# Editing a helical minibinder against a DUF2513 protein

The starting design was a 65-residue minibinder modelled with its third and fourth helices against strands and loops of a DUF2513 domain-containing protein from the Terrabacteria group. All structures here were computed, and every reported effect rests on a model's assessment of the interface rather than on measurement.

Target sequence: MKRDLDIIIQVLKYIEEHNTATNTIVVELEEYETEEEKENVQYQVQLLREAGYIEAKATLSPYQFYVKTMTWKGHDFLDAARDQSVVEKAKDLVKRKGLEFSTLPIDIAKDYLVHTLKSMIGL

Starting design: QSVRERRRFLRRLERSEIAREMSPQLRAMLQELLEFDVDDDPFDQQIFRMMFEQFMRRFRRERAQ

A model of the two together, with the target as the first chain:
Amino acid sequence: MKRDLDIIIQVLKYIEEHNTATNTIVVELEEYETEEEKENVQYQVQLLREAGYIEAKATLSPYQFYVKTMTWKGHDFLDAARDQSVVEKAKDLVKRKGLEFSTLPIDIAKDYLVHTLKSMIGL
Amino acid sequence: QSVRERRRFLRRLERSEIAREMSPQLRAMLQELLEFDVDDDPFDQQIFRMMFEQFMRRFRRERAQ
């Protein structure tokens, strides 16, 4: 299983939408229906936890993560990645350079997103 | 109801004849619940309840088969 920034953005959006100050959630993305796809989504959640973007508790049986909260670092990245049209334009820019956005180092991906956002609003 | 009451129920279930009929996956879920360390932290208590409910749903489903 590989890190996938497209799934990571969807995971962070899901957490922002469903997580409250007092609840714990398990991320379930409707587009990922097979057992292999669900496992891959939980793997992205694991990577986010290890990187300090979320706080979560793991189980093995089944393999899944109970998300407690998104950290400041997680919010900061999501704020750059929130608008889907910004993400799509950033992907186009990266693709013209012969690269794939989904596999970029996360700091570089954030830089492209911020750059694209500034360009779209005339900065 | 409480984490203590649920844990007591799970320990009784683990030692019963019913436990020998559980699928390996269901037994693994049971063992993880029994080993889950729950302090007075409200998040850990909530997580335990969610794990317990998931176990009970699968347990009831297997018994109905």

Binder helix 3 placed Met29 and Glu32 near the target's Thr59 to Ser61, and Phe36, in the following loop, rested on target Lys57. Helix 4 ran from Phe43 and Asp44, at target Lys68, past Ile47, Met50 and Met51, around target Tyr66, to Gln54. Every edit was made to the binder's parent sequence, meaning the best design so far.

## Phe36Tyr and Met50Phe

Phe36Tyr with Met50Phe was expected to reduce affinity sharply. Phe36 had lain against target Lys57, and Met50 against target Thr24 and Tyr66. A rigid ring may fit there less readily than flexible methionine, but the complex could not be modelled reliably, and the parent sequence stayed.

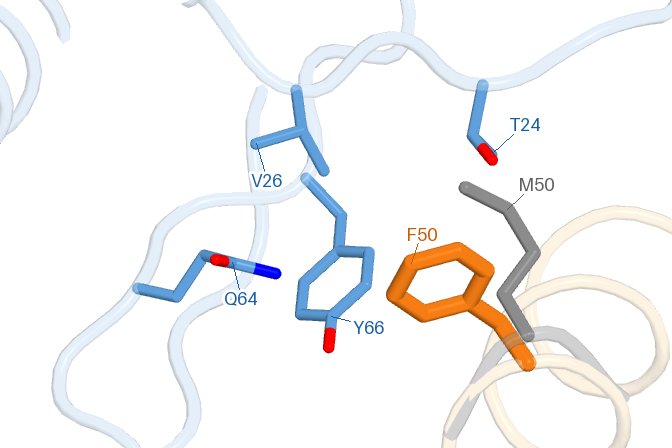
Met50Phe near target Thr24 and Tyr66, with the old side chain gray, the new one orange and target residues blue. Only one of the repeated predictions is pictured each time, with dashes for its possible hydrogen bonds; the text follows the consensus of the predictions, so the two can differ.

## Glu32Arg and Ile47Arg

Introducing Glu32Arg and Ile47Arg was expected to reduce affinity greatly. Glu32 had hydrogen-bonded to the backbone of target Leu60 and Ser61, while Ile47 touched target Thr24, Lys57 and Tyr66. No dependable placement emerged, though arginine seems ill suited both to replacing a hydrogen-bond acceptor and to sitting beside lysine.

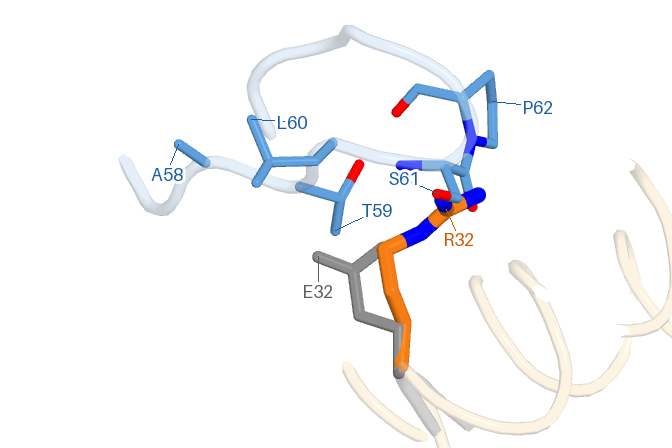
Glu32Arg, overlaid on the earlier pose, near target Thr59, Leu60 and Ser61.

## Met29His and Met50Leu

For Met29His with Met50Leu, affinity was expected to fall steeply. The methionines had covered target Ser61 and the Thr24/Tyr66 surface, respectively. Shorter, less pliable replacements might not reach as well, but the binder's position was uncertain.

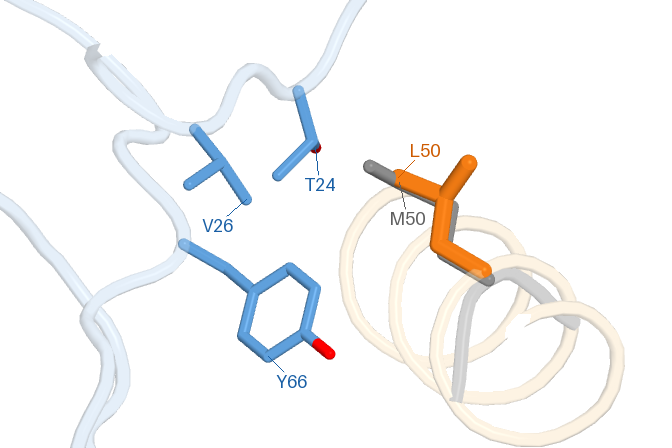
Met50Leu beside target Thr24, Val26 and Tyr66.

## Ala28Ile and Gln54Glu

The pairing of Ala28Ile and Gln54Glu was expected to reduce affinity. Ala28 had only grazed target Ser61, whereas Gln54 hydrogen-bonded to target Gln64 and Tyr66. Glutamate would put a charge in that polar contact, although the unresolved binding mode left the cause open.

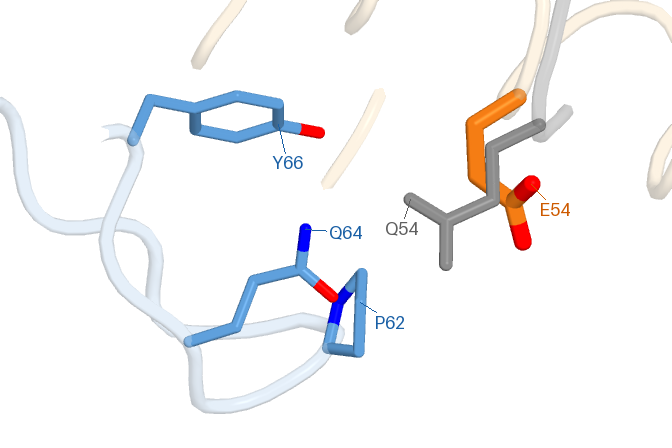
Gln54Glu near target Pro62, Gln64 and Tyr66.

## Phe36Ile and Phe43Tyr

A large drop in affinity was expected from Phe36Ile with Phe43Tyr. The original rings had leaned on target Lys57 and Lys68, whose hydrocarbon stems suit aromatic partners. Either the lost ring or the added hydroxyl could have interfered, and no trustworthy structure distinguished them.

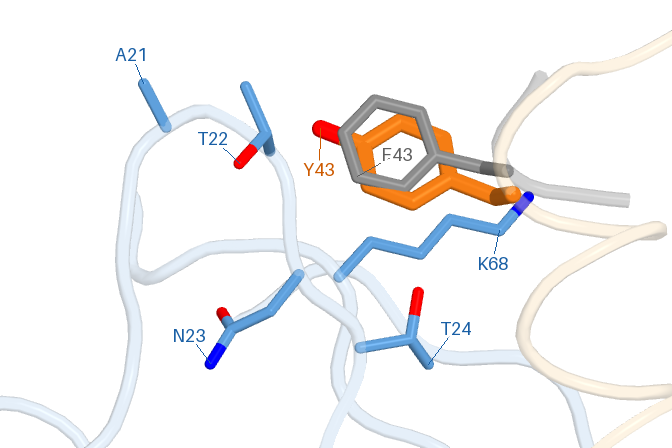
Phe43Tyr near target Asn23, Thr24 and Lys68.

## Phe36Gln and Asp44Trp

Together, Phe36Gln and Asp44Trp were expected to reduce affinity severely. They removed the ring on target Lys57 and the carboxylate that formed a salt bridge with target Lys68. Tryptophan may also have been too bulky, but the model found no convincing arrangement.

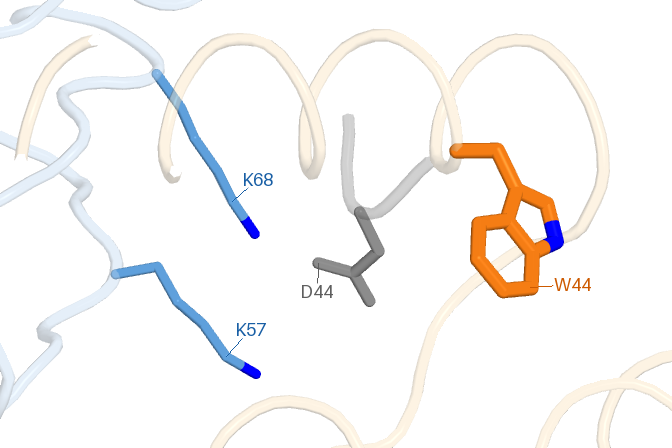
Asp44Trp, superimposed on the earlier pose, near target Lys57 and Lys68.

## Phe43Gln and Gln54Met

Phe43Gln with Gln54Met was expected to leave affinity about unchanged. Gln43 still touched target Lys68 and added hydrogen bonds to the backbone of target Asn23 and Lys68. Met54 kept contact with target Pro62 but gave up the bonds to Gln64 and Tyr66. Gains and losses may have balanced, and the parent sequence was retained.

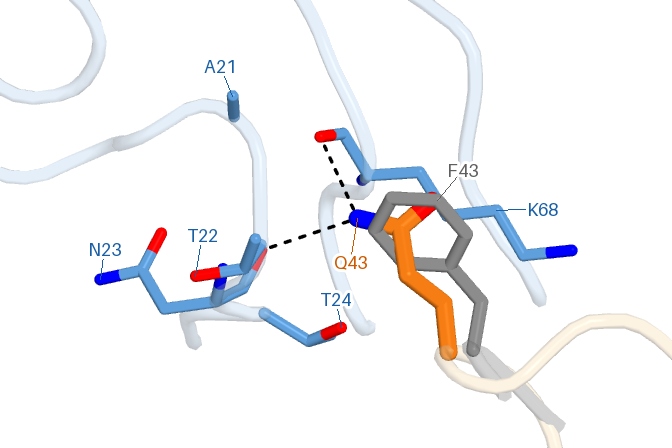
Phe43Gln among target Asn23, Thr24 and Lys68.

## Glu32Asp and Phe43Leu

Affinity was expected to decline with Glu32Asp and Phe43Leu. Aspartate keeps the charge but may fall short of the target backbone at Leu60 and Ser61, while leucine offers target Lys68 no flat face. Both ideas remained tentative because the docking was unreliable.

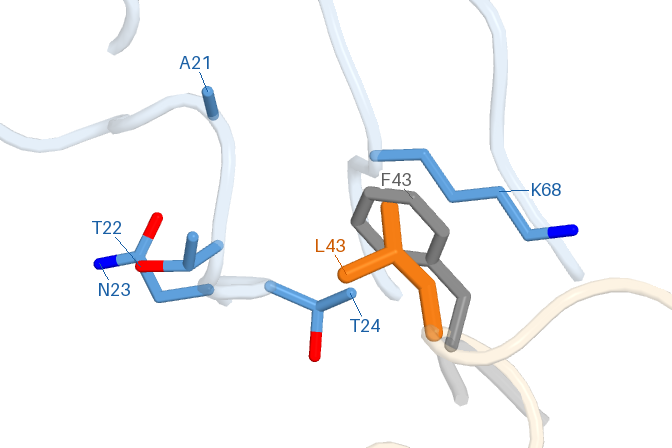
Phe43Leu near target Thr22, Thr24 and Lys68.

## Glu32Ile and Ile47Tyr

Combining Glu32Ile and Ile47Tyr was expected to reduce affinity substantially. Isoleucine's side chain cannot reproduce Glu32's bonds to the target loop, and tyrosine might crowd the space between target Lys57 and Tyr66. The new contacts could not be established.

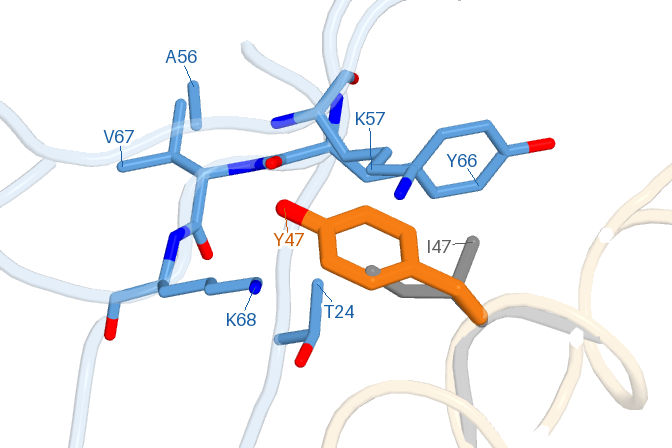
Ile47Tyr, laid onto the earlier pose, near target Thr24, Lys57 and Tyr66.

## Met29Ile and Gln54Glu

Met29Ile alongside Gln54Glu was expected to weaken binding greatly, and gave no credible complex. Met29 and Gln54 had flanked the target's Ser61/Pro62 loop. This second setback with Glu54 suggested that a charge there was unwelcome, though another edit accompanied it each time.

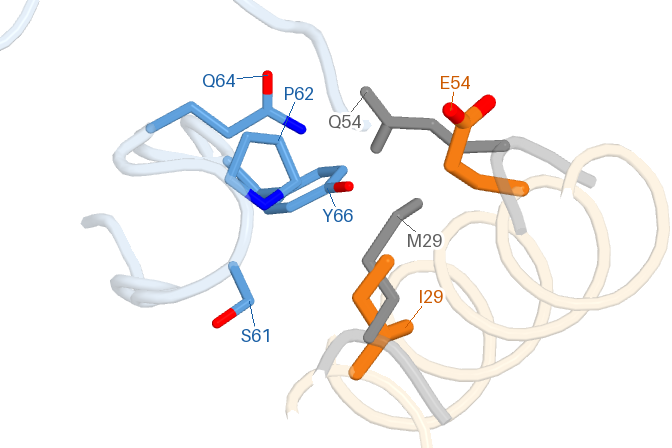
Met29Ile and Gln54Glu around target Ser61, Pro62, Gln64 and Tyr66.

## Ala28Thr and Met29Thr

With Ala28Thr and Met29Thr, a large reduction in affinity was expected. Both positions had faced target Ser61. Threonine lacks methionine's reach, and its branching near the backbone disfavors helices, so helix 3 may have suffered, although its placement was unclear.

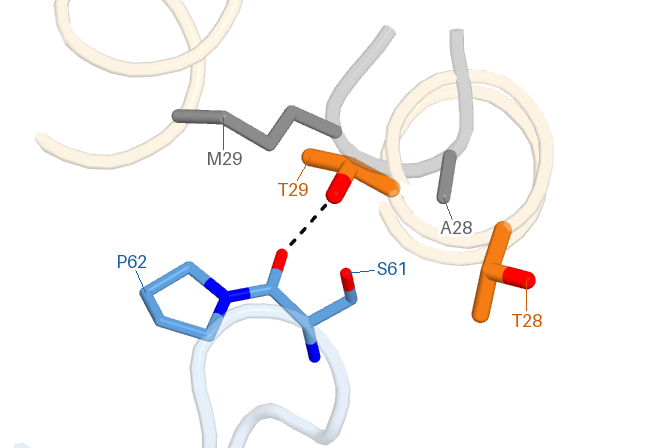
Ala28Thr and Met29Thr beside target Ser61 and Pro62.

## Phe36Leu and Asp41Leu

The loop edits Phe36Leu and Asp41Leu were expected to reduce affinity. One took the ring from target Lys57, and the other removed a negative charge at the fringe of target Lys68. Either could have mattered, since the geometry was doubtful. The starting design remained the parent sequence.

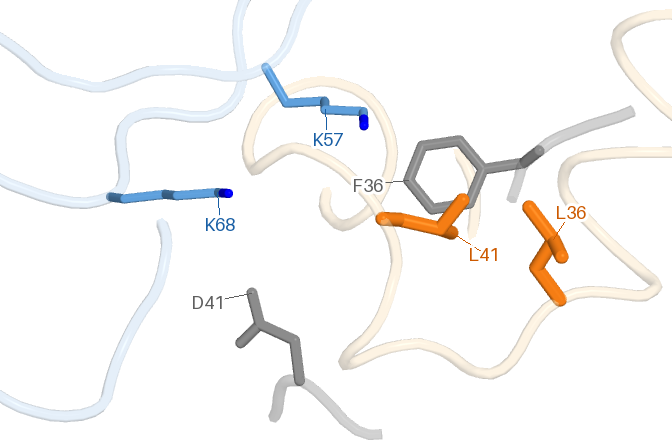
Phe36Leu and Asp41Leu, overlaid on the earlier pose, near target Lys57 and Lys68.

## Glu21Arg and Met51Lys

Glu21Arg with Met51Lys was expected to enhance affinity, and this design became the parent sequence. Lys51 kept methionine's contacts with target Thr59 and Tyr66 and added a hydrogen bond to the backbone of target Ser61. Binder Phe43 gained contact with target Thr24 and Lys57, while binder Gln54 lost its bond to Tyr66. Position 21, in helix 2, had no lasting target contact before or after, so any contribution from it was presumably indirect.

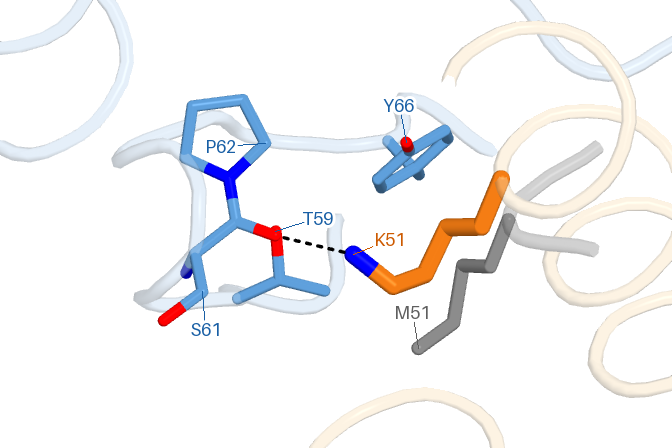
Met51Lys near target Thr59, Ser61 and Tyr66.

## Phe36Trp and Gln54Met

Little change in affinity was expected from Phe36Trp and Gln54Met, and neither was kept. Trp36 stayed on target Lys57 and extended to Thr59, while Met54 held target Pro62 without the hydrogen bond to Gln64. Position 54 again appeared to tolerate an uncharged side chain that preserved the proline contact.

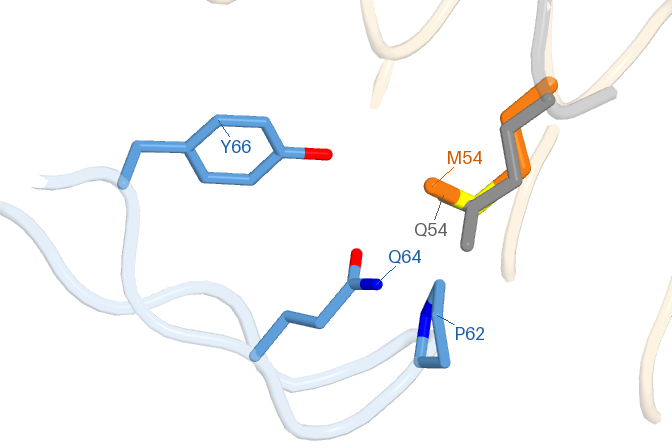
Gln54Met beside target Pro62, Gln64 and Tyr66.

## Ala28Leu and Phe43Met

Ala28Leu plus Phe43Met was expected to reduce affinity markedly. In the parent sequence, Phe43 spanned target Thr24, Lys57 and Tyr66 to Lys68, a breadth methionine might not cover. Added bulk near target Ser61 was another possibility, as the model could not settle on a binding mode.

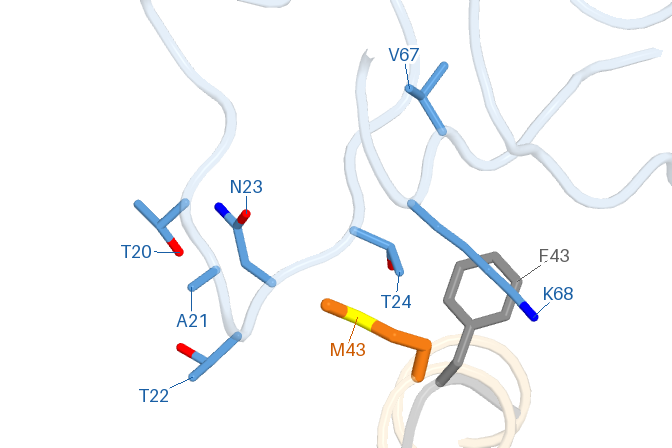
Phe43Met near target Thr24, Val67 and Lys68.

## Ile47Val and Lys51Met

Ile47Val with the reversion Lys51Met was expected to enhance affinity greatly, and both edits entered the parent sequence. Val47 kept target Tyr66 but let go of Lys57. Met51 covered target Thr59 and Tyr66 without lysine's bond to Ser61, and binder Gln54 regained its bond to Tyr66. The smaller valine may have let helix 4 settle better, though the contacts did not explain so large a gain. Evidently the earlier improvement did not need Lys51 to be sustained.

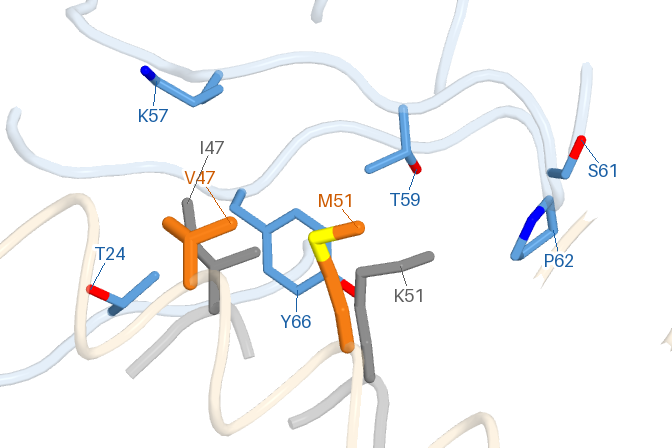
Ile47Val and Lys51Met near target Lys57, Thr59, Ser61 and Tyr66.

## Phe43Leu and Val47Ile

Making Phe43Leu and Val47Ile was expected to reduce affinity sharply, so both were dropped. Leu43 left target Ala56 and Lys57 for Thr22 and Asn23, and Ile47 reached target Thr24 and Lys57 again. Binder Asp41 and Asp44 gained salt bridges to target Lys68, yet these did not offset what was probably a poorer fit.

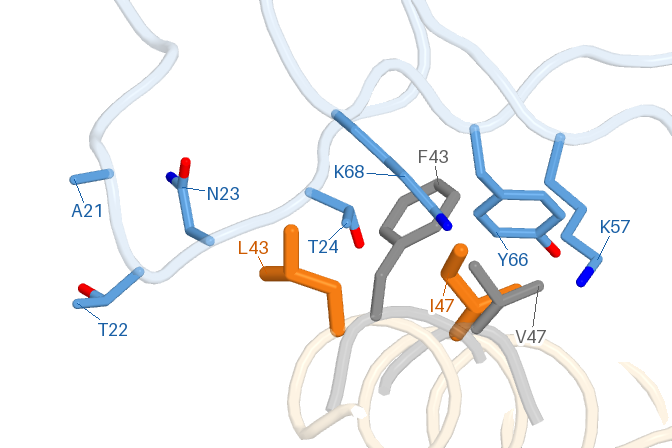
Phe43Leu and Val47Ile among target Thr24, Lys57, Tyr66 and Lys68.

## Gln31Asp and Asp44Leu

Gln31Asp and Asp44Leu were expected to enhance affinity and were carried forward. Asp44's salt bridge, by then with target Lys57, gave way to nonpolar contact from Leu44, and binder Val47 also came to touch that lysine. Covering its hydrocarbon stem may have been worth more than an exposed ion pair. Position 31 made no persistent target contact, but an indirect role could not be excluded.

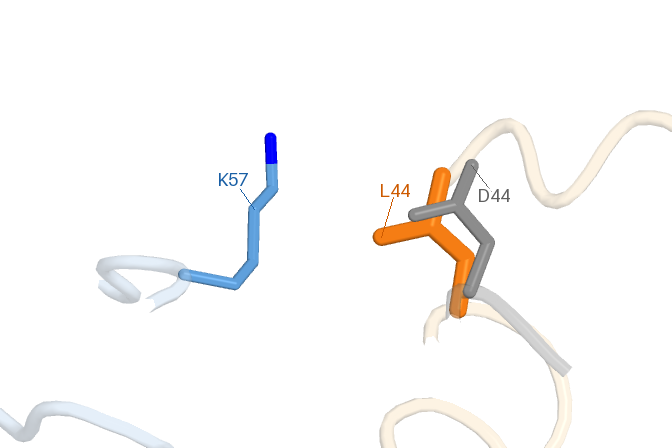
Asp44Leu against target Lys57.

## The resulting design

The best design carried Glu21Arg, Gln31Asp, Asp44Leu and Ile47Val. Its interface was modelled with confidence, and it was expected to have far higher affinity than the start.

Final sequence: QSVRERRRFLRRLERSEIARRMSPQLRAMLDELLEFDVDDDPFLQQVFRMMFEQFMRRFRRERAQ

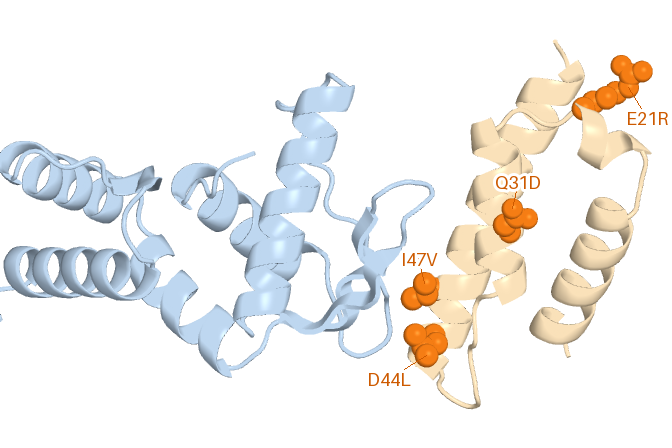
The final complex, with the target pale blue, the binder pale orange and side chains that differ from the start as orange spheres.

## What this target wants

The predictions favored a largely nonpolar face over target Lys57 and Tyr66, though paired edits left each preference provisional. The binder's Phe36, Phe43 and Leu44 lined the lysine, compact Val47 touched both residues, and flexible Met50 and Met51 flanked the tyrosine. On helix 3, long Met29 covered target Ser61 and Pro62, and Glu32 hydrogen-bonded to that loop's backbone. Binder Gln46 bonded to target Thr24, and position 54 favored uncharged glutamine or methionine against target Pro62.

The models argued against replacing binder Met29, Glu32 or Met50, enlarging Ala28 or residue 47, or placing glutamate at 54 or tryptophan at 44. Tryptophan at 36 and glutamine at 43 appeared tolerable, but every other replacement of those phenylalanines came with lower predicted affinity. Extra salt bridges alone were no guide to a better design.